Reading a nanobody interface on a phage tail protein

The target is a phage tail protein from Paraburkholderia, and the chain shown may be one domain of it. The binder is a nanobody, a single antibody domain that grips mainly through three loops, CDR1 to CDR3. Every structure and every verdict on binding here is computed; no laboratory measurement of affinity supports any of them. Residues are numbered sequentially along each chain.

Target sequence: MALKKEILIAAVGAPATIHRVDSVTINKLGNTTVANISSFYSTSALSQGLQPLAQISMPLEGLPAKGQDAWEFAEAALAAAAPDGETVEAVIGQQGVDRYIFASAEILDL

Starting nanobody sequence: EVQLVESGGGLVQAGGSLRLSCVASGITLNNGALAWYRQPPGNERDWVATIYRGEQFYADSVKGRFTVSRDNAKNTLYLQMNSLEPEDTATYYCWDYRRQIWGQGTLVTVSS

Here is the predicted structure of the unmutated complex.
Amino acid sequence: MALKKEILIAAVGAPATIHRVDSVTINKLGNTTVANISSFYSTSALSQGLQPLAQISMPLEGLPAKGQDAWEFAEAALAAAAPDGETVEAVIGQQGVDRYIFASAEILDL
Amino acid sequence: EVQLVESGGGLVQAGGSLRLSCVASGITLNNGALAWYRQPPGNERDWVATIYRGEQFYADSVKGRFTVSRDNAKNTLYLQMNSLEPEDTATYYCWDYRRQIWGQGTLVTVSS
Repeated sequence: MALKKEILIAAVGAPATIHRVDSVTINKLGNTTVANISSFYSTSALSQGLQPLAQISMPLEGLPAKGQDAWEFAEAALAAAAPDGETVEAVIGQQGVDRYIFASAEILDL
Repeated sequence: EVQLVESGGGLVQAGGSLRLSCVASGITLNNGALAWYRQPPGNERDWVATIYRGEQFYADSVKGRFTVSRDNAKNTLYLQMNSLEPEDTATYYCWDYRRQIWGQGTLVTVSS
């Protein structure tokens, strides 16, 4: 399962196109979910086992619903549109990663 | 309305040169992240070059042959393509990372 979106990784000077959710950590007591994402130059780079261009830890609001797959919850939350029409420049730079950096990404079944 | 419009594509012989333009309307180009991508016939869209603030980045396949530049006064992104090869045949698109929009594309055909 992966997200497709063109995101510039400024520190590396190259775009990442494919973003794989590597893990989903669910904390019922804290009512929180954290997705860890590896961002790759391409689908080919991912399939060849090359190093990701970036690794991102993204806190998500809430928990998966009853019966909802945790991977589906995480991917939907990551791809959700930014609130109030906020536009996020798809660049990961020196500051922290915007919560909505993956907004409107295409969800792929890889 | 916000649009990116590419132009300058066409048919060229191998070893030749072309300069592509991408004119923005409805937005002002500045030091934001802008890129050229290309889609060869029957293939996925591939990254070509990016300009971000004062820095330019290139895919390995085009380094030394292609140059990306920006003219903020003309609100235009350029791609200078030299030493063209048949594998450079593709539809070329400009991309705005801030607006997350593509242009309509301009076709480049390199014949041997």

The site combines strand residues Ile7, Leu8, Gly13, Ala14 and Pro15 with loop residues Glu6, Ala10, Val12, Tyr41 and Thr87 to Val91. It is mostly greasy, with acidic Glu6 and Glu89 at its borders and basic Lys5 nearby. On the nanobody, CDR3 residue Tyr97 lies against Glu6, Ile7, Leu8 and Ala90, while framework residues Tyr37 and Trp47 and CDR2 residues Thr50, Tyr52 and Phe57 cover much of the rest. Each mutant below is compared with the working design, the best one so far.

1. Problem: Two nanobody replacements come together, Gly32Tyr in CDR1 and Phe57Glu in CDR2. Gly32 only grazes target Glu89, and Phe57 rests on target Gly13. What happens when one position gains a ring and the other trades its ring for a charge? Solution: Predicted binding is far weaker, and the working design stays as it is. The model finds no trustworthy placement for the mutant. Glutamate's charge may suit this spot poorly, but the pair cannot be separated.

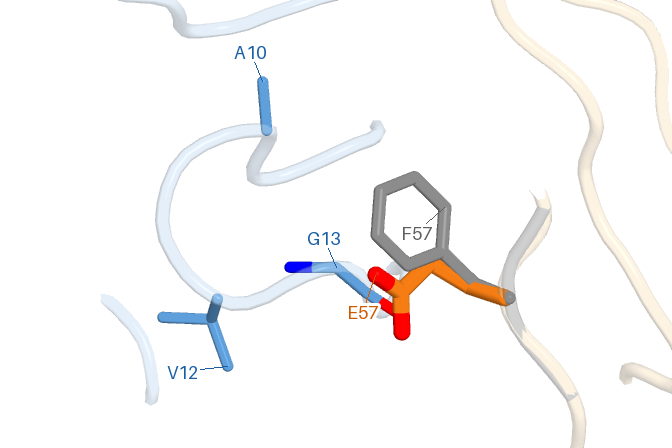
The Phe57Glu replacement laid onto the earlier design's pose, with the old side chain gray, the new one orange and target residues Ala10, Val12 and Gly13 blue. In every panel, a dashed line is a polar contact in that particular model; some don't hold up in repeat predictions, and the text doesn't count them.

2. Problem: Ala33Leu in CDR1 joins Tyr97Ile in CDR3. The backbone of Ala33 hydrogen-bonds to target Glu89. Tyr97 touches Glu6, Ile7, Leu8 and Ala90, and also pairs backbone to backbone with Ala90. Can greasy but ringless isoleucine stand in for tyrosine while position 33 grows? Solution: The mutant is dropped, its predicted binding far weaker and its pose unreliable. Isoleucine probably covers less surface than the aromatic ring, though leucine at 33 may share the blame.

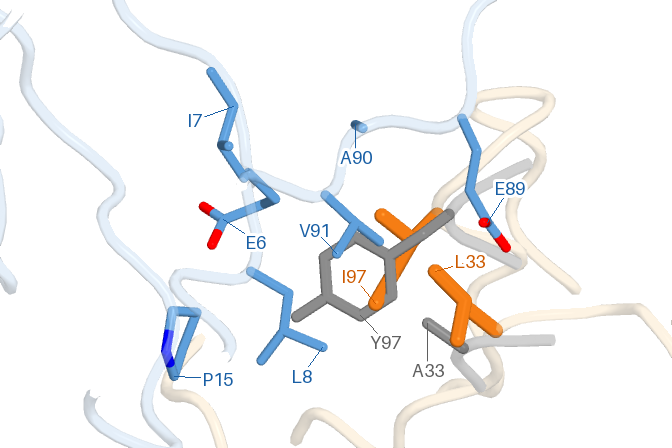
Tyr97Ile and Ala33Leu laid onto the earlier design's pose, with target residues Glu6, Ile7, Leu8, Pro15, Glu89, Ala90 and Val91.

3. Problem: Now Tyr97 changes alone, to aspartate. The same tyrosine contacts with Glu6, Ile7, Leu8 and Ala90 are at stake. How does a short, negatively charged side chain fare there? Solution: Far weaker binding is predicted, with no dependable pose, so Tyr97 remains. This time the loss belongs to one replacement. The likely reason is charge: aspartate is ill suited to greasy Ile7 and Leu8, and it shares its sign with Glu6.

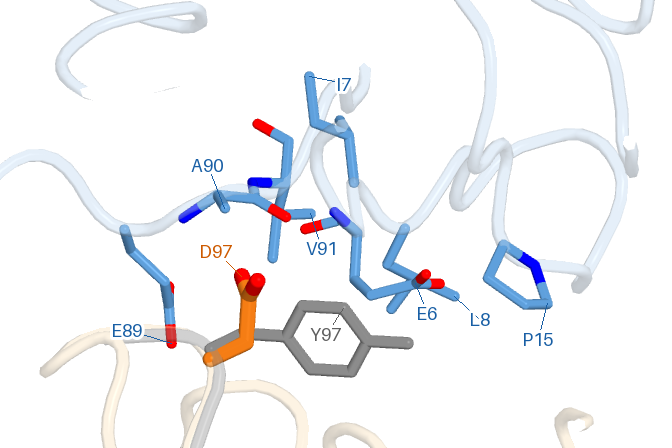
Tyr97Asp laid onto the earlier design's pose, with target residues Glu6, Ile7, Leu8, Pro15, Glu89, Ala90 and Val91.

4. Problem: Tyr97Ser is paired with Arg98Lys, both in CDR3. Tyr97 makes the contacts already described, and Arg98 lies against target Glu89. Is an uncharged but tiny residue acceptable at 97 if its neighbor keeps a positive charge? Solution: Again predicted binding is far weaker, and neither replacement is kept. No confident arrangement emerges. Serine is too small to fill tyrosine's place, which is a plausible cause, but the lysine is not tested separately here.

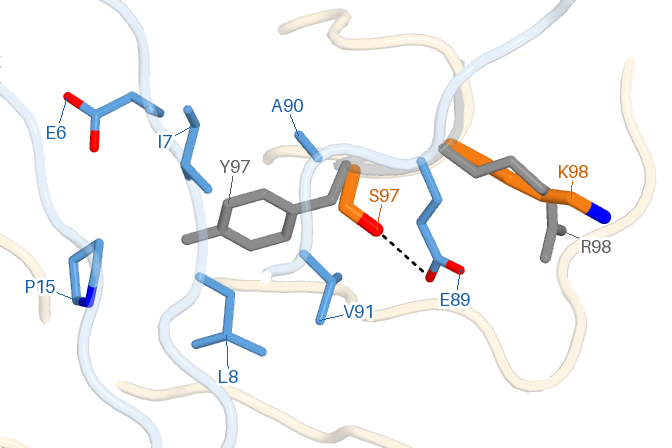
Tyr97Ser and Arg98Lys, with target residues Glu6, Ile7, Leu8, Pro15, Glu89, Ala90 and Val91.

5. Problem: Gln100Lys is a single replacement near the end of CDR3. Gln100 hydrogen-bonds to target Lys5 and, through its side chain, to the backbone of Val88. What does a positive charge do in its place? Solution: It leaves predicted binding far weaker, and Gln100 stays. The new lysine sits close to target Lys5, and repulsion between like charges is the probable explanation.

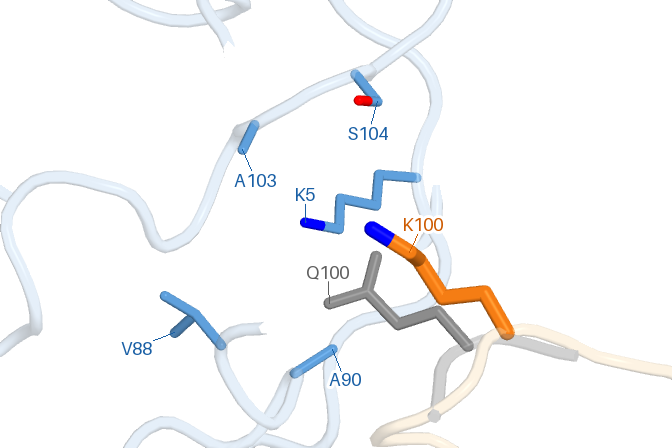
Gln100Lys, with target residues Lys5, Val88, Ala90, Ala103 and Ser104.

6. Problem: Gly32Tyr returns, now beside Tyr97His. Gly32 has only slight contact with Glu89, whereas Tyr97 covers Glu6, Ile7, Leu8 and Ala90. Histidine is also aromatic, but smaller and more polar. Is a ring of any kind enough? Solution: Not in this pair: predicted binding is far weaker, the pose is uncertain, and the working design is unchanged. Histidine's polarity may fit the greasy surface badly, but Gly32Tyr could contribute too.

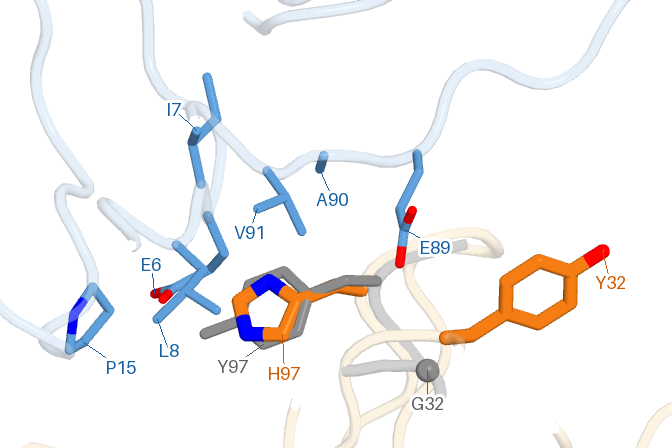
Tyr97His and Gly32Tyr, with target residues Glu6, Ile7, Leu8, Pro15, Glu89, Ala90 and Val91.

7. Problem: Tyr52Phe in CDR2 is combined with Arg99Trp in CDR3. Tyr52 lies on target Leu8, Ala10 and Val91, while Arg99 has little more than a passing touch with Thr87. Does a slightly greasier ring at 52, plus a large one at 99, help? Solution: Predicted binding is weaker, though not drastically, and both replacements are discarded. Neither new side chain keeps a steady contact with the target. Why Phe52 loses its neighbors is not clear from the model.

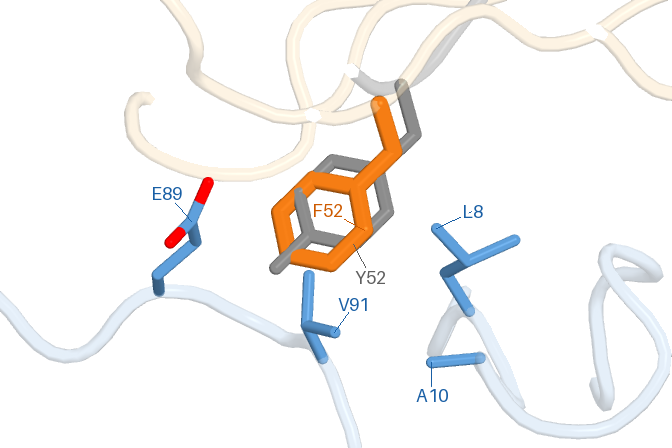
Tyr52Phe, with target residues Leu8, Ala10, Glu89 and Val91.

8. Problem: Tyr97Phe removes only a hydroxyl group. The tyrosine touches Glu6, Ile7, Leu8 and Ala90 and shares a backbone pairing with Ala90. Does that hydroxyl matter? Solution: Predicted binding is stronger without it, and Phe97 enters the working design. Phe97 touches Glu6, Ile7, Leu8 and now Pro15; nearby, Tyr37 also reaches Pro15, Trp47 reaches Gly13, and Thr50 hydrogen-bonds to the backbone of Gly13. The backbone bonds from Ala33 to Glu89 and from position 97 to Ala90 disappear. A less polar ring probably suits Ile7, Leu8 and Pro15 better.

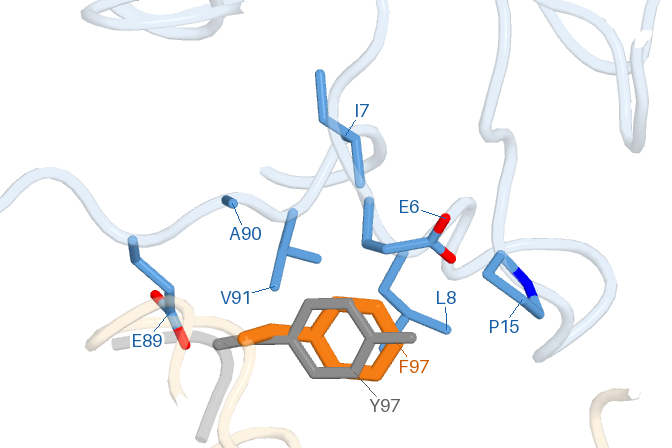
Tyr97Phe, with target residues Glu6, Ile7, Leu8, Pro15, Glu89, Ala90 and Val91.

9. Problem: Tyr52Asn and Arg99Gly both shorten the nanobody's side chains. Tyr52 covers Leu8, Ala10 and Val91; Arg99 only brushes Thr87. How much is lost by trimming both? Solution: Hardly anything changes in predicted binding, and the working design is retained. Asn52 keeps Leu8 alone, and Gly99 has no lasting contact. Yet Ala33 regains its backbone bond to Glu89, and Phe97 regains Ala90, including the backbone pairing. These gains may offset the losses.

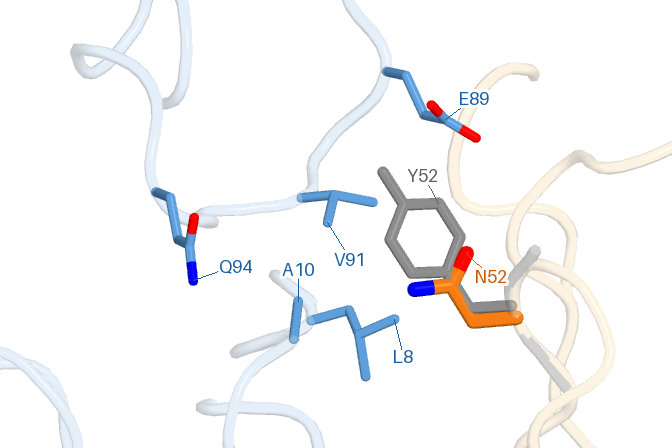
Tyr52Asn, with target residues Leu8, Ala10, Glu89, Val91 and Gln94.

10. Problem: Phe97Leu comes with Arg99Lys. Phe97 rests on Glu6, Ile7, Leu8 and Pro15, and Arg99 still makes only a faint contact with Thr87. Is greasiness without a ring sufficient at 97? Solution: The prediction is far weaker binding and no reliable pose, so Phe97 and Arg99 stay. Leucine is greasy but smaller than phenylalanine, which may leave the surface poorly covered. The lysine's share is unknown.

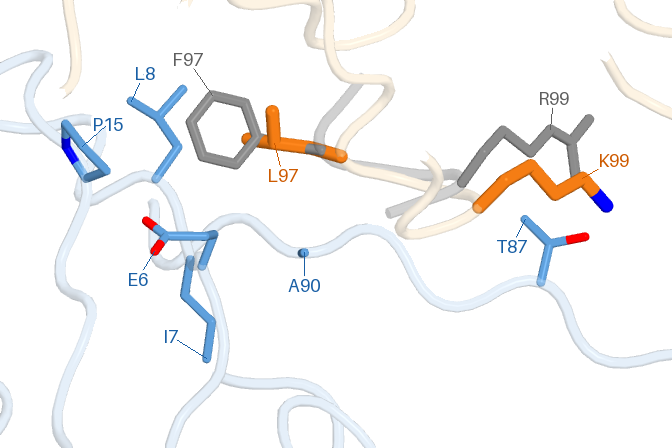
Phe97Leu and Arg99Lys, with target residues Glu6, Ile7, Leu8, Pro15, Thr87 and Ala90.

11. Problem: Phe57Ser and Arg98Lys are made together. Phe57 covers target Val12 and Gly13. Arg98 lies on Thr87 and Glu89 and forms a salt bridge with Glu89. What follows when a ring shrinks to serine and one basic residue replaces another? Solution: Predicted binding is stronger, and both replacements are carried forward. Ser57 keeps Gly13, and Lys98 keeps Glu89. The backbone bonds of Ala33 to Glu89 and of Phe97 to Ala90 return, while Gln100 loses its bond to the backbone of Glu6. Those returning bonds also appear in mutant 9 without a gain, so the contacts do not fully explain this result, nor do they show which replacement matters.

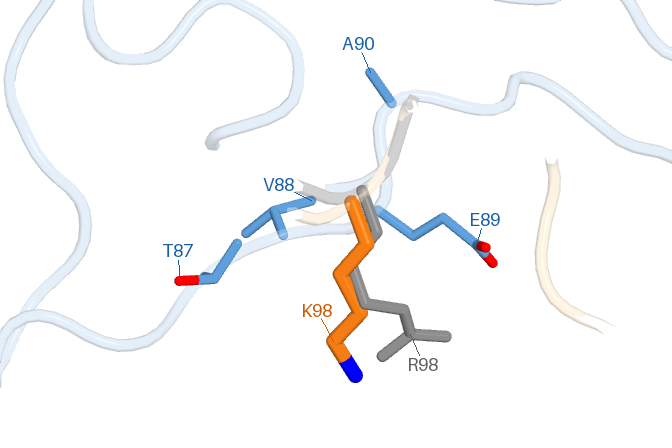
Arg98Lys, with target residues Thr87, Val88, Glu89 and Ala90.

12. Problem: Ala33Asn and Lys98Tyr both change residues facing target Glu89. Ala33 bonds to it through its backbone, and Lys98 rests against it. Can a polar group and a ring replace them? Solution: Predicted binding is far weaker, and the working design keeps Ala33 and Lys98. Oddly, Asn33 still hydrogen-bonds to Glu89, and Tyr98 touches Thr87 and Glu89. Phe97 loses Ile7, and Gln100 shifts from Lys5 to Ala90. These modest changes do not account for so large a drop.

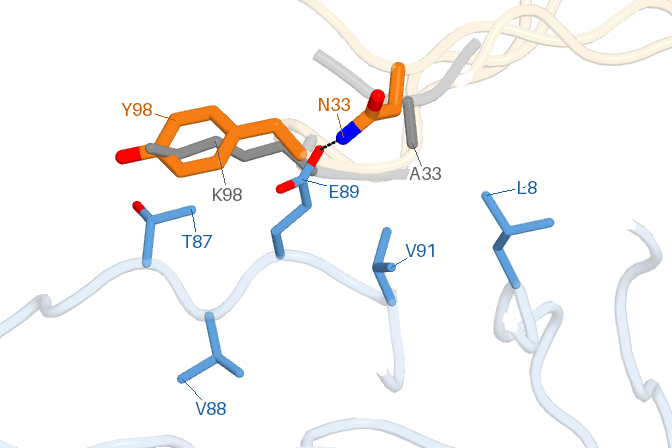
Lys98Tyr and Ala33Asn, with target residues Leu8, Thr87, Val88, Glu89 and Val91.

13. Problem: Ser57Phe restores the original ring in CDR2, while Phe97Arg puts a long, charged side chain in CDR3. Ser57 touches Gly13; Phe97 covers Glu6, Ile7, Leu8, Pro15 and Ala90. Could arginine exploit nearby Glu6? Solution: The model predicts far weaker binding and cannot settle the pose, so neither replacement is adopted. Since Phe57 served in earlier working designs, suspicion falls on Arg97, whose charge is a poor match for the greasy residues, but the test does not isolate it.

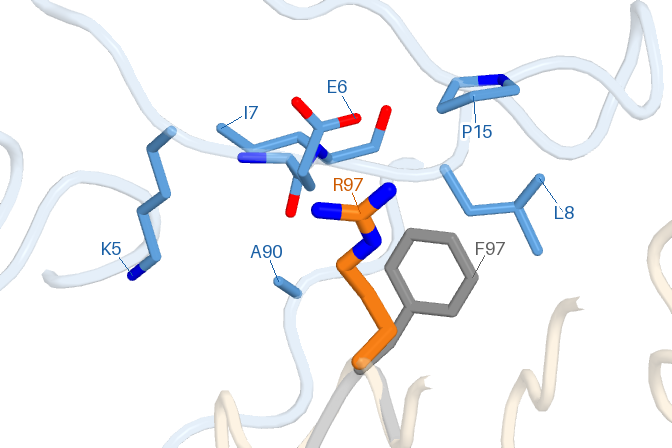
Phe97Arg laid onto the earlier design's pose, with target residues Lys5, Glu6, Ile7, Leu8, Pro15 and Ala90.

14. Problem: Thr50Lys in CDR2 accompanies Lys98Arg in CDR3. Thr50 rests on target Leu8, and Lys98 on Glu89. What does a long basic side chain do at 50 while the charge at 98 is preserved? Solution: Far weaker binding is predicted, without a credible pose, and the working design stands. Arg98 belonged to earlier working designs, so the charged Lys50 beside greasy Leu8 is the likelier problem, though this remains an inference.

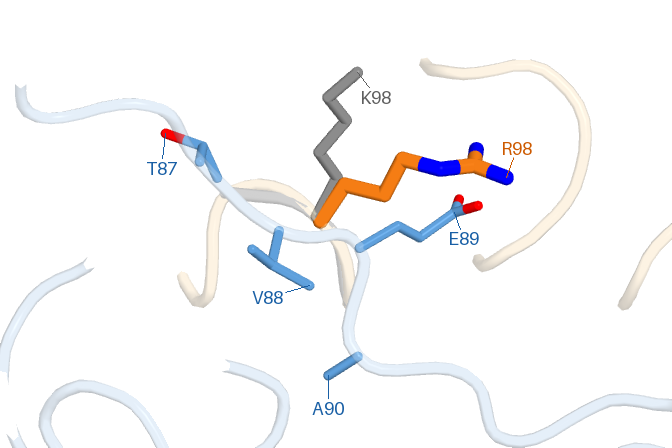
Lys98Arg laid onto the earlier design's pose, with target residues Thr87, Val88, Glu89 and Ala90.

15. Problem: Tyr52Asp is tested alone. Tyr52 spans Leu8, Ala10 and Val91. Asparagine has already been seen here; does aspartate, nearly the same size but negatively charged, behave likewise? Solution: No, predicted binding is far weaker, and Tyr52 remains. Asp52 touches only Leu8, much as Asn52 does, so lost contact alone is an incomplete answer. The added negative charge in greasy surroundings is the probable difference.

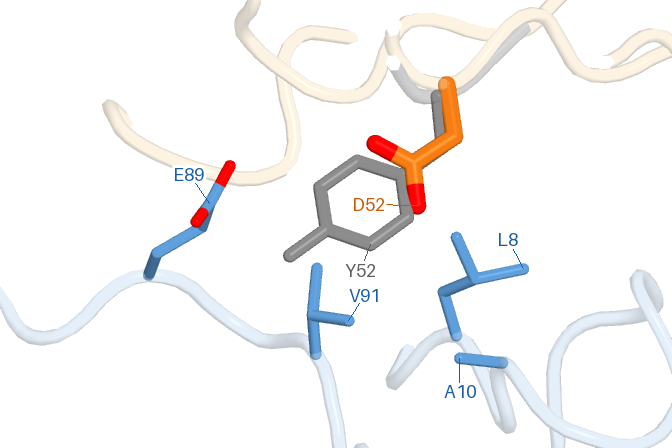
Tyr52Asp, with target residues Leu8, Ala10, Glu89 and Val91.

16. Problem: Ala33Ile is also a lone replacement. Ala33 contributes a backbone hydrogen bond to Glu89, which any residue could in principle make. Does a bulkier side chain matter? Solution: It appears to matter greatly: predicted binding is far weaker, no sound pose emerges, and Ala33 is kept. Isoleucine's extra bulk is the simplest explanation.

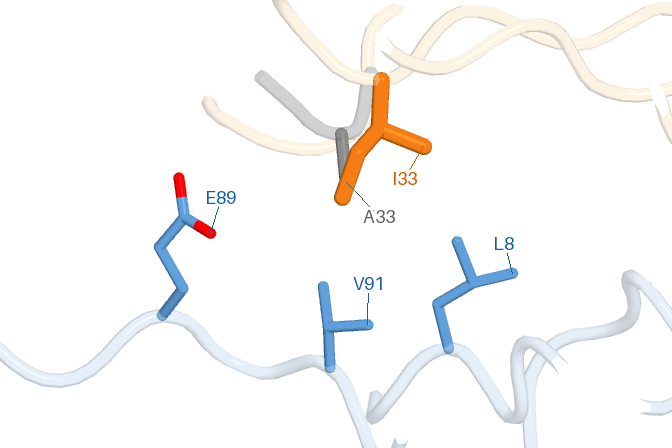
Ala33Ile, with target residues Leu8, Glu89 and Val91.

17. Problem: Arg99Tyr and Gln100Pro alter neighboring CDR3 positions. Arg99 barely reaches Thr87, and Gln100 lies on target Lys5. Can a ring followed by a rigid proline do better? Solution: Predicted binding is stronger, and both replacements join the working design. Tyr99 now rests on Thr87, and Lys98 reaches Thr87 as well, while Pro100 has no steady contact. The ring's larger surface may help, but the two replacements are not separated.

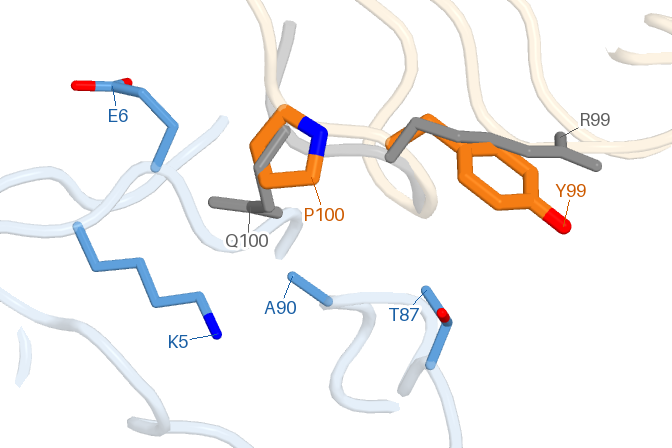
Gln100Pro and Arg99Tyr, with target residues Lys5, Glu6, Thr87 and Ala90.

This last mutant is the best design overall. It carries Phe57Ser, Tyr97Phe, Arg98Lys, Arg99Tyr and Gln100Pro, and its predicted binding is far stronger than that of the starting nanobody.

Final nanobody sequence: EVQLVESGGGLVQAGGSLRLSCVASGITLNNGALAWYRQPPGNERDWVATIYRGEQSYADSVKGRFTVSRDNAKNTLYLQMNSLEPEDTATYYCWDFKYPIWGQGTLVTVSS

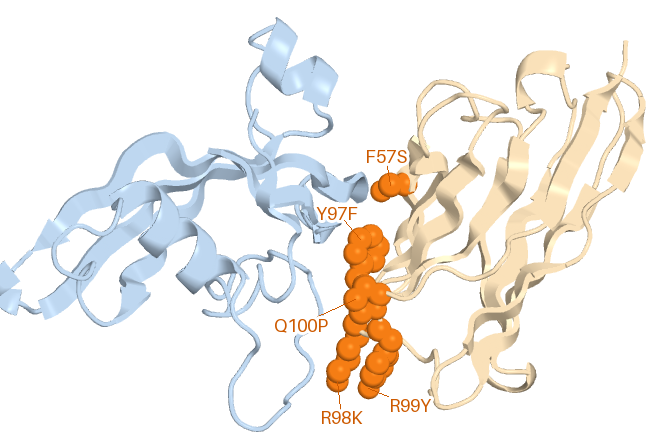
The whole final complex, target pale blue and binder pale orange, with the side chains that differ from the start as orange spheres.

What this target wants from a binder

The predictions favor a large, greasy ring at nanobody position 97, set against target Glu6, Ile7, Leu8, Pro15 and Ala90. Phenylalanine does better than tyrosine, and aspartate fails on its own. Isoleucine, serine, histidine, leucine and arginine all appear in failed mutants too, but always with a partner.

Position 33 favors small alanine, whose backbone bonds to Glu89; isoleucine alone is harmful, and leucine and asparagine fail in pairs. At 52, tyrosine covers Leu8, Ala10 and Val91. Asparagine is tolerated in its pair, but a negative charge is best avoided. Thr50 suits the area near Leu8 and Gly13, while lysine there is doubtful.

Serine is acceptable at 57 beside Gly13, whereas glutamate is suspect. A basic residue at 98 suits acidic Glu89, and lysine sits there in the best design. Tyrosine at 99 adds contact with Thr87, yet tryptophan at 99 did not in its own pair, so a ring alone is no guarantee. At 100, a positive charge near Lys5 is to be avoided; proline is accepted alongside Tyr99. Tyr37, Trp47 and Trp95 complete the interface around Glu6, Gly13, Ala14, Pro15 and Tyr41, but they are never varied, so their importance remains untested.